# Mutational analysis of an antibody Fv designed against NblA

The target is the phycobilisome degradation protein NblA from *Chamaesiphon*.

Target sequence: MNQSTTVSPSVLRLIWKSVLEFNYQILLSLPDRDLSEAIAQKVKERIVLAPDEAQRLDDYVASKLLLIRDLAIVN

Starting Fv, with heavy (HC) and light (LC) chains each numbered sequentially: VH: QITLKESGPTLVKPTQTLTLTCTVSGFSPTNYPIHWIRQPPGKALEWLGVIGNNEPNHYNAAFMSRLTITKDNSKNQVVLTMNNMDPVDTATYYCARNDKDLSTLDYWGQGTLVTVSS VL: DIQMTQSPSSLSASVGDRVTITCKASQDILFFLAWYQQKPGKAPKLLIYDADIRDTGVPDRFSGSGYGTDFTFTISSLQPEDIATYFCQQYLFKRRTFGQGTKLEIK

The predicted pose of the binder on its target:
Amino acid sequence: MNQSTTVSPSVLRLIWKSVLEFNYQILLSLPDRDLSEAIAQKVKERIVLAPDEAQRLDDYVASKLLLIRDLAIVN
Amino acid sequence: QITLKESGPTLVKPTQTLTLTCTVSGFSPTNYPIHWIRQPPGKALEWLGVIGNNEPNHYNAAFMSRLTITKDNSKNQVVLTMNNMDPVDTATYYCARNDKDLSTLDYWGQGTLVTVSS
Amino acid sequence: DIQMTQSPSSLSASVGDRVTITCKASQDILFFLAWYQQKPGKAPKLLIYDADIRDTGVPDRFSGSGYGTDFTFTISSLQPEDIATYFCQQYLFKRRTFGQGTKLEIK
Repeated sequence: MNQSTTVSPSVLRLIWKSVLEFNYQILLSLPDRDLSEAIAQKVKERIVLAPDEAQRLDDYVASKLLLIRDLAIVN
Repeated sequence: QITLKESGPTLVKPTQTLTLTCTVSGFSPTNYPIHWIRQPPGKALEWLGVIGNNEPNHYNAAFMSRLTITKDNSKNQVVLTMNNMDPVDTATYYCARNDKDLSTLDYWGQGTLVTVSS
Repeated sequence: DIQMTQSPSSLSASVGDRVTITCKASQDILFFLAWYQQKPGKAPKLLIYDADIRDTGVPDRFSGSGYGTDFTFTISSLQPEDIATYFCQQYLFKRRTFGQGTKLEIK
């Protein structure tokens, strides 16, 4: 468990609020790379991140794609 | 002032259909999803369902075969219809507003007690 | 379905005590957890959202914490007006689920 090297609480909130702004059909239809990039870009439009923070954001979003798709299926 | 108020019958016989109306004021139901929640006397809150804008309704799986939520934005009303009522459905019924940014239930009606008995 | 399990089901405490209530989700709900206070005969009132943020006007003695599946609600110094039932609720999924509630009484 390496949560201390992941994203900050404020960035976590922004990620998930950003995910919920997507139409859930888009969340289901985009390939993994495209979906990961779209979410990360939406977050980066709202907050300035240092390069290492941006990398942790990218890694976090990629690691959560299964949950994001499950959310879209059940919603 | 933001308000929600539930109205409808307080006594329903078994097998009858319950229709409850949630009348809202101070906001447009076009912009905010509306939830229905019930609470049997002395028991936990049970989420029933939600109606939003331009998306499918969502319902509690235990009730979805007999539950319909509709809305009439011109009247600021959201209507709960629940078929085939049974004494176990005796509860206080609430409508509540979904905060569009936070998705919490920020305003609730006062609730209306519906008793199902012969 | 996500089940929300609260502990304890009821508790009794003295004015000034620290009160702790827990809520466990059957699967990961991230931070999408709210706490509601329900006084007898009244509708629930939102106290805490996003696991740890107080709603506007909520006194500082109320707090929340947690992430994932395990969440805690705390009243740092119990006041007489805090007699109520407290519910947790997940809202990651549109199909919301509530905990069964914790009835809080003053000794």

All structures and changes in binding described here are computed predictions, not measurements.

## Round 1. LC Phe93Ser

LC Phe93, in CDR-L3, rests against target Leu71 and Val74. The serine variant is inferior by the score, so the starting design remains the current lead. No reliable bound structure emerges, probably because a small polar side chain cannot cover these nonpolar residues.

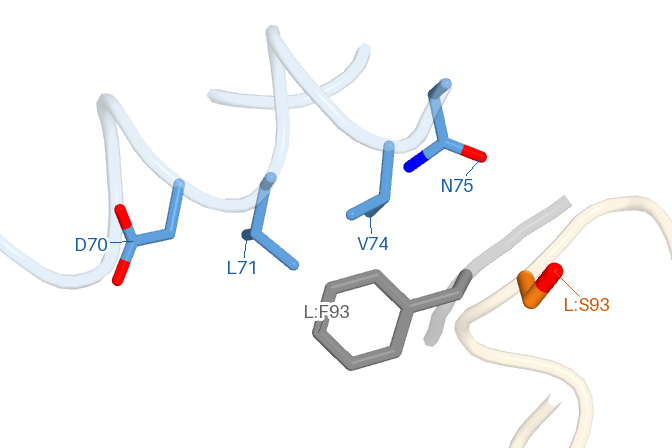
LC Phe93Ser, with the old side chain in gray, the new in orange, and target Asp70, Leu71, Val74 and Asn75 in blue. Each close-up shows one of several predicted models, with close polar atoms joined by dashes; the text goes by what most predictions agree on, which may be fewer bonds.

## Round 2. HC His58Gly/LC Ile53Leu

HC His58, in CDR-H2, lies against target Asn75 and hydrogen-bonds to its backbone, while LC Ile53, in CDR-L2, touches target Arg13. By the score, the double mutant is inferior to the current lead. Its placement is uncertain. Losing the histidine contacts is a plausible cause, but neither mutation is tested alone.

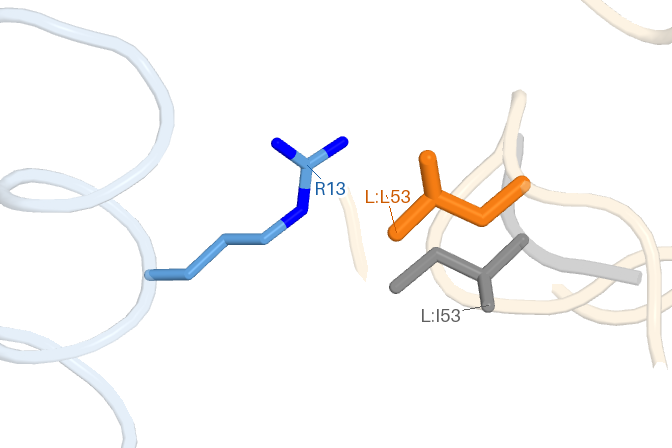
LC Ile53Leu beside target Arg13.

## Round 3. HC Leu102Glu/LC Phe93Tyr

HC Leu102, in CDR-H3, only grazes target Lys17, and LC Phe93 covers target Leu71 and Val74. This pair is superior by the score and enters the current lead.

HC Glu102 forms a salt bridge with target Lys17, LC Tyr93 preserves the ring's contacts, and LC Phe31 gains contact with target Leu12. The new charge pair may explain the gain, although a contribution from the tyrosine cannot be excluded.

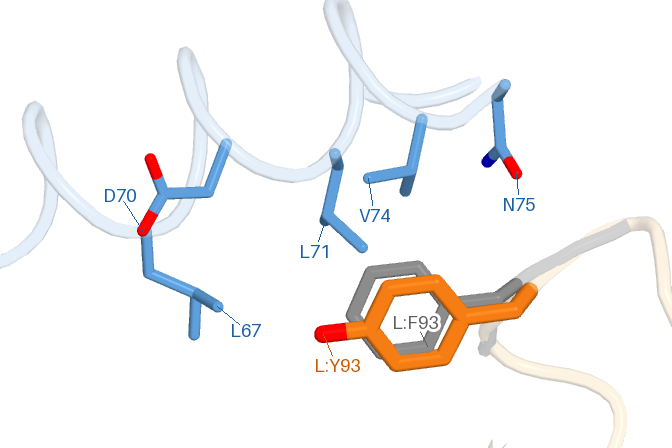
LC Phe93Tyr with target Leu67, Asp70, Leu71, Val74 and Asn75.

## Round 4. LC Asp52Trp/LC Leu92His

LC Asp52, in CDR-L2, forms a salt bridge with target Arg13, and LC Leu92, in CDR-L3, meets target Leu71. The variant is far inferior by the score and is set aside. It yields no dependable model. Removing a charge pair and placing a polar ring beside a leucine could each be costly.

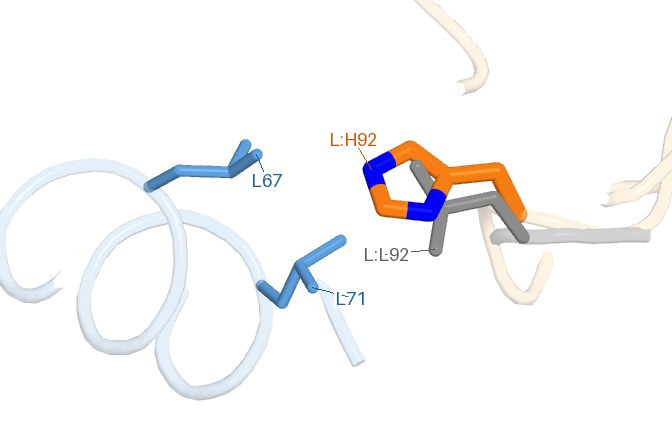
LC Leu92His, overlaid on the earlier design's pose, with target Leu67 and Leu71.

## Round 5. HC Asp101Gln/LC Asp50Gln

HC Asp101, in CDR-H3, brushes target Lys17. LC Asp50, in CDR-L2, has a salt bridge to that lysine and a backbone hydrogen bond with target Arg13. With both acids neutralized, the design is far inferior to the current lead by the score. The complex cannot be modelled with confidence, and the likeliest reason is the loss of negative charge facing these basic residues.

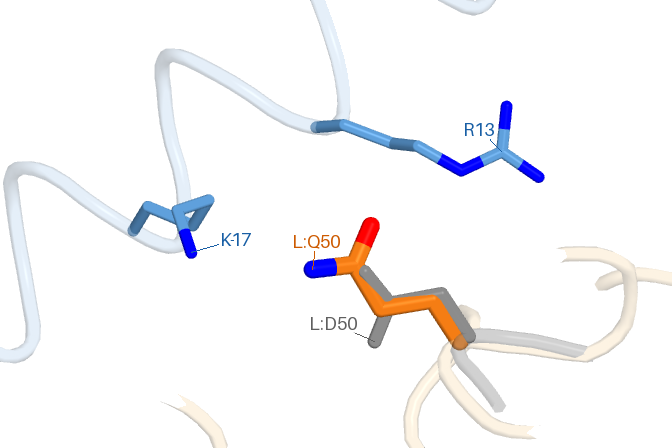
LC Asp50Gln near target Arg13 and Lys17.

## Round 6. LC Leu30Met

LC Leu30, in CDR-L1, contacts target Trp16 and Leu67. The score is essentially unchanged, and the current lead keeps leucine. Methionine retains only the Trp16 contact, and LC Phe31 loses target Leu12. A flexible nonpolar chain of similar size appears to be an adequate substitute.

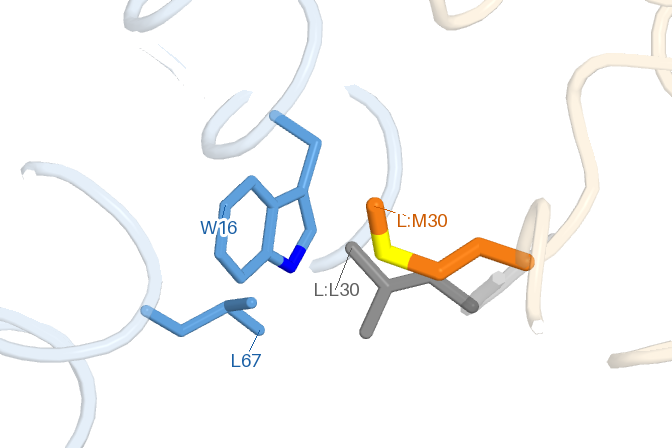
LC Leu30Met with target Trp16 and Leu67.

## Round 7. LC Tyr93Val

LC Tyr93 lies over target Leu71 and Val74. Valine proves far inferior by the score, so tyrosine stays. The variant has no trustworthy placement. Together with the serine result, this suggests that the position needs the reach and breadth of a ring, beyond nonpolar character alone.

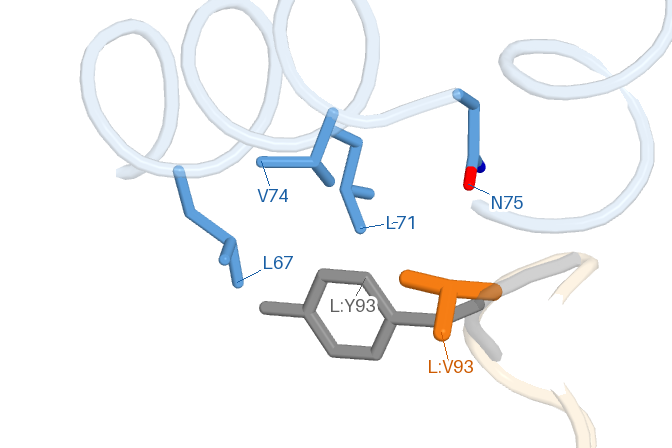
LC Tyr93Val, overlaid on the earlier design's pose, with target Leu67, Leu71, Val74 and Asn75.

## Round 8. LC Asp52Leu

LC Asp52, the salt-bridge partner of target Arg13, now changes alone. The result is inferior by the score and is not retained. Although its geometry is unresolved, leucine cannot pair with a charge, so this round and round 4 both point to a preference for an acid here.

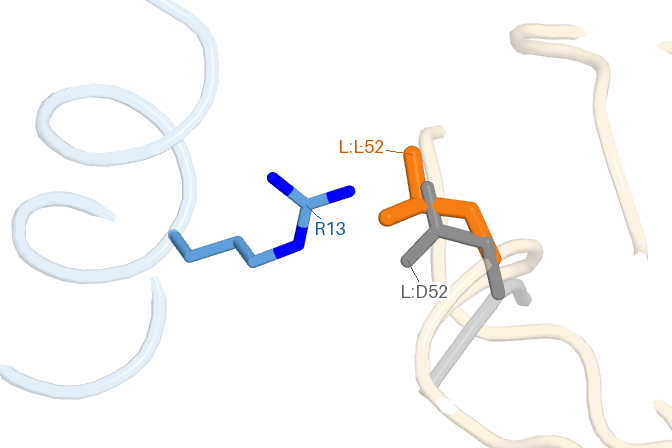
LC Asp52Leu beside target Arg13.

## Round 9. HC Ser103Phe

HC Ser103, in CDR-H3, makes no consistent contact with the target. The phenylalanine variant is superior by the score and becomes the current lead.

The ring settles against target Lys17, Leu20 and Glu21, which lie along one helical face. It probably helps by burying the leucine and the nonpolar stems of the charged residues. Elsewhere, LC Phe31 gains target Lys17, LC Leu30 loses target Leu67, and LC Asp50 trades its backbone hydrogen bond with target Arg13 for a packing contact.

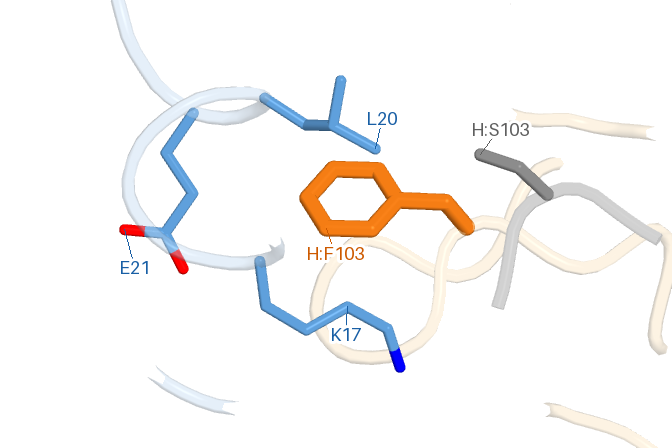
HC Ser103Phe with target Lys17, Leu20 and Glu21.

## Round 10. LC Leu30Tyr

In the current lead, LC Leu30 leans on target Trp16. By the score, tyrosine is far inferior, and leucine is kept. No clear binding mode is predicted. Since methionine is tolerated, the rigid, bulkier ring may simply not fit.

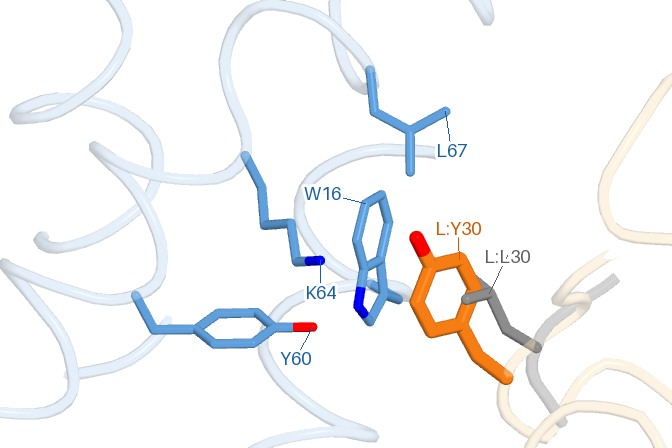
LC Leu30Tyr among target Trp16, Tyr60, Lys64 and Leu67.

## Round 11. HC Asn53Asp/HC Phe103Met

HC Asn53, in CDR-H2, has no stable target contact, whereas HC Phe103 spans target Lys17, Leu20 and Glu21. The combination is inferior to the current lead by the score.

HC Asp53 remains unengaged, and HC Met103 reaches only target Leu20. LC Phe31 loses target Lys17, and LC Asp50 reverts from packing to its backbone hydrogen bond with target Arg13. Reduced coverage of the helix is a likely cause, though the added acid may also matter.

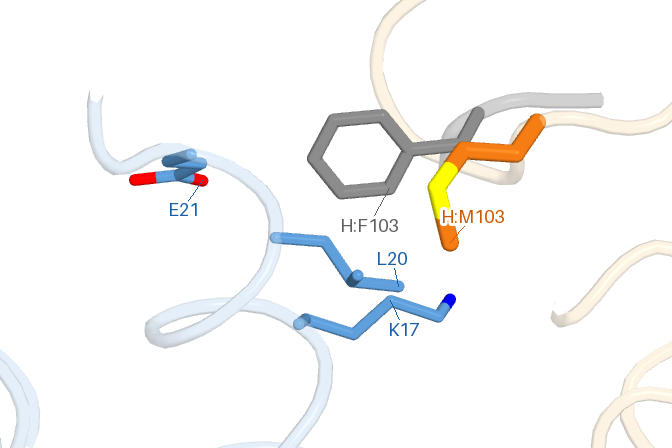
HC Phe103Met with target Lys17, Leu20 and Glu21.

## Round 12. HC Phe103Ile/LC Tyr93His

HC Phe103 covers target Lys17, Leu20 and Glu21, and LC Tyr93 covers target Leu71 and Val74. Replacing both is inferior by the score, and the current lead stands.

HC Ile103 scarcely reaches target Lys17, and LC His93 keeps only target Val74. That lysine also loses its salt bridge to HC Glu102 and its contact with LC Phe32, while LC Asp50 regains its backbone hydrogen bond. Thinner packing at either site could be responsible.

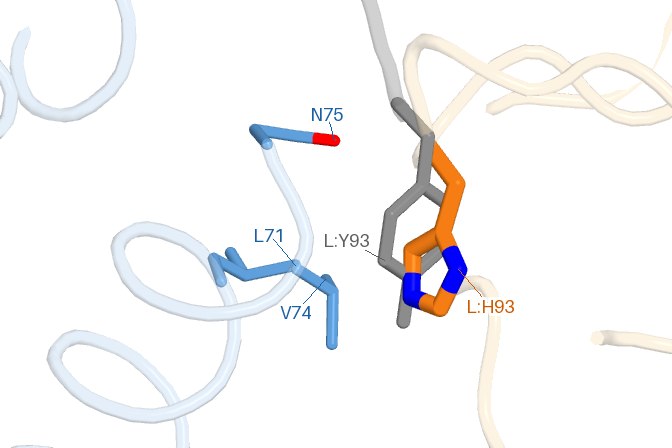
LC Tyr93His with target Leu71, Val74 and Asn75.

## Round 13. HC Thr104Val/LC Ile53Leu

HC Thr104, in CDR-H3, has no persistent target contact, and LC Ile53 touches target Arg13. Superior by the score, this variant takes over as the current lead.

HC Val104 likewise makes no steady contact, and LC Leu53 still meets target Arg13, but LC Asp50 gains a salt bridge to that arginine. The benefit may therefore be indirect, and it cannot be assigned to either mutation. The result also suggests that HC His58Gly is the liability in round 2, although the backgrounds differ.

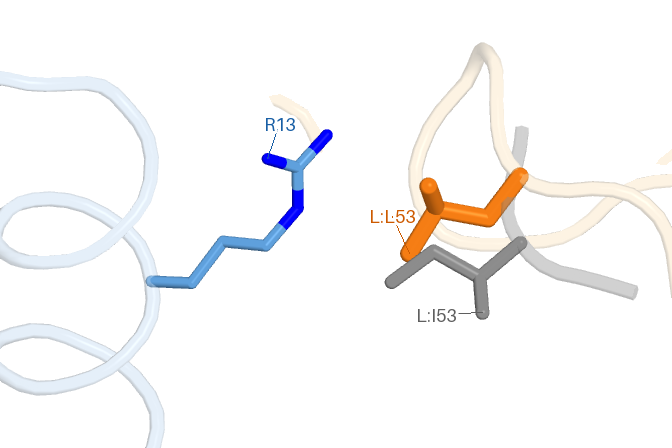
LC Ile53Leu next to target Arg13.

## Round 14. LC Leu92Ile

LC Leu92 sits against target Leu71. Its isomer is inferior by the score and is dropped. Isoleucine keeps that contact, but LC Lys94 no longer packs against target Asn75, perhaps because branching nearer the backbone shifts the loop.

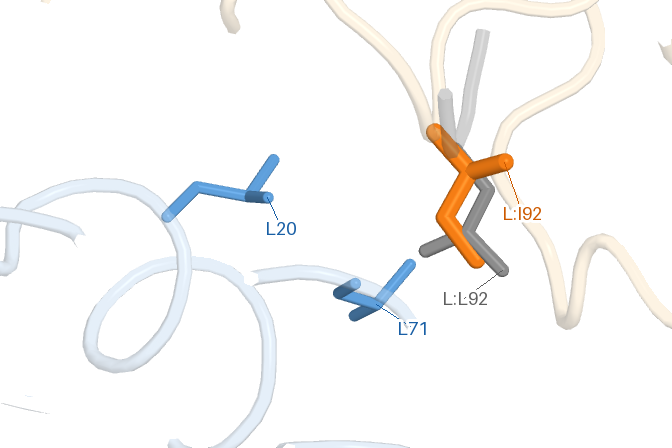
LC Leu92Ile with target Leu20 and Leu71.

## Round 15. HC Phe103Met

HC Phe103, which contacts target Lys17, Leu20 and Glu21, is the only residue changed. Methionine is far inferior to the current lead by the score. It holds no steady target contact, which supports the inference that the broad ring secures this patch.

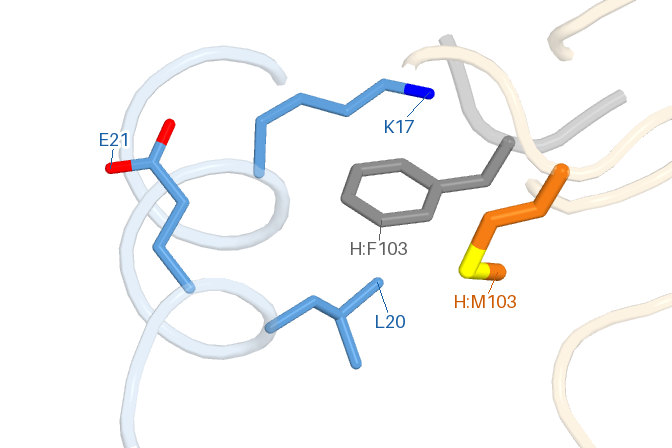
HC Phe103Met beside target Lys17, Leu20 and Glu21.

## The final design and what the predictions favor

The best design is that of round 13, far superior to the start by the score and with a confidently predicted interface. It carries HC Leu102Glu/Ser103Phe/Thr104Val and LC Ile53Leu/Phe93Tyr.

Final sequence: VH: QITLKESGPTLVKPTQTLTLTCTVSGFSPTNYPIHWIRQPPGKALEWLGVIGNNEPNHYNAAFMSRLTITKDNSKNQVVLTMNNMDPVDTATYYCARNDKDEFVLDYWGQGTLVTVSS VL: DIQMTQSPSSLSASVGDRVTITCKASQDILFFLAWYQQKPGKAPKLLIYDADLRDTGVPDRFSGSGYGTDFTFTISSLQPEDIATYFCQQYLYKRRTFGQGTKLEIK

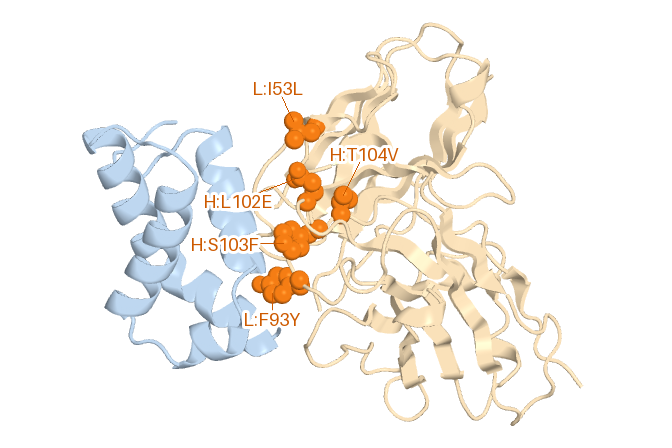
The final complex, with the target in pale blue, the binder in pale orange, and side chains that differ from the start as orange spheres.

The predictions favor acids facing target Arg13 and Lys17, supplied by LC Asp50, LC Asp52 and HC Glu102. They also favor aromatic rings at two sites: phenylalanine at HC 103, over target Lys17, Leu20 and Glu21, and tyrosine or phenylalanine at LC 93, over target Leu71 and Val74.

Around these, leucine or methionine suits LC 30 beside target Trp16, and leucine suits LC 92 beside target Leu71. HC Val104 and LC Leu53 are favored as a pair. LC Phe31 and Phe32 also cover target Trp16 but are never varied, and HC His58 is probably worth keeping against target Asn75.

Predicted binding suffers in variants that neutralize the CDR-L2 acids, exchange either key ring for a smaller or aliphatic side chain, put tyrosine at LC 30, or introduce a β-branched isoleucine at LC 92.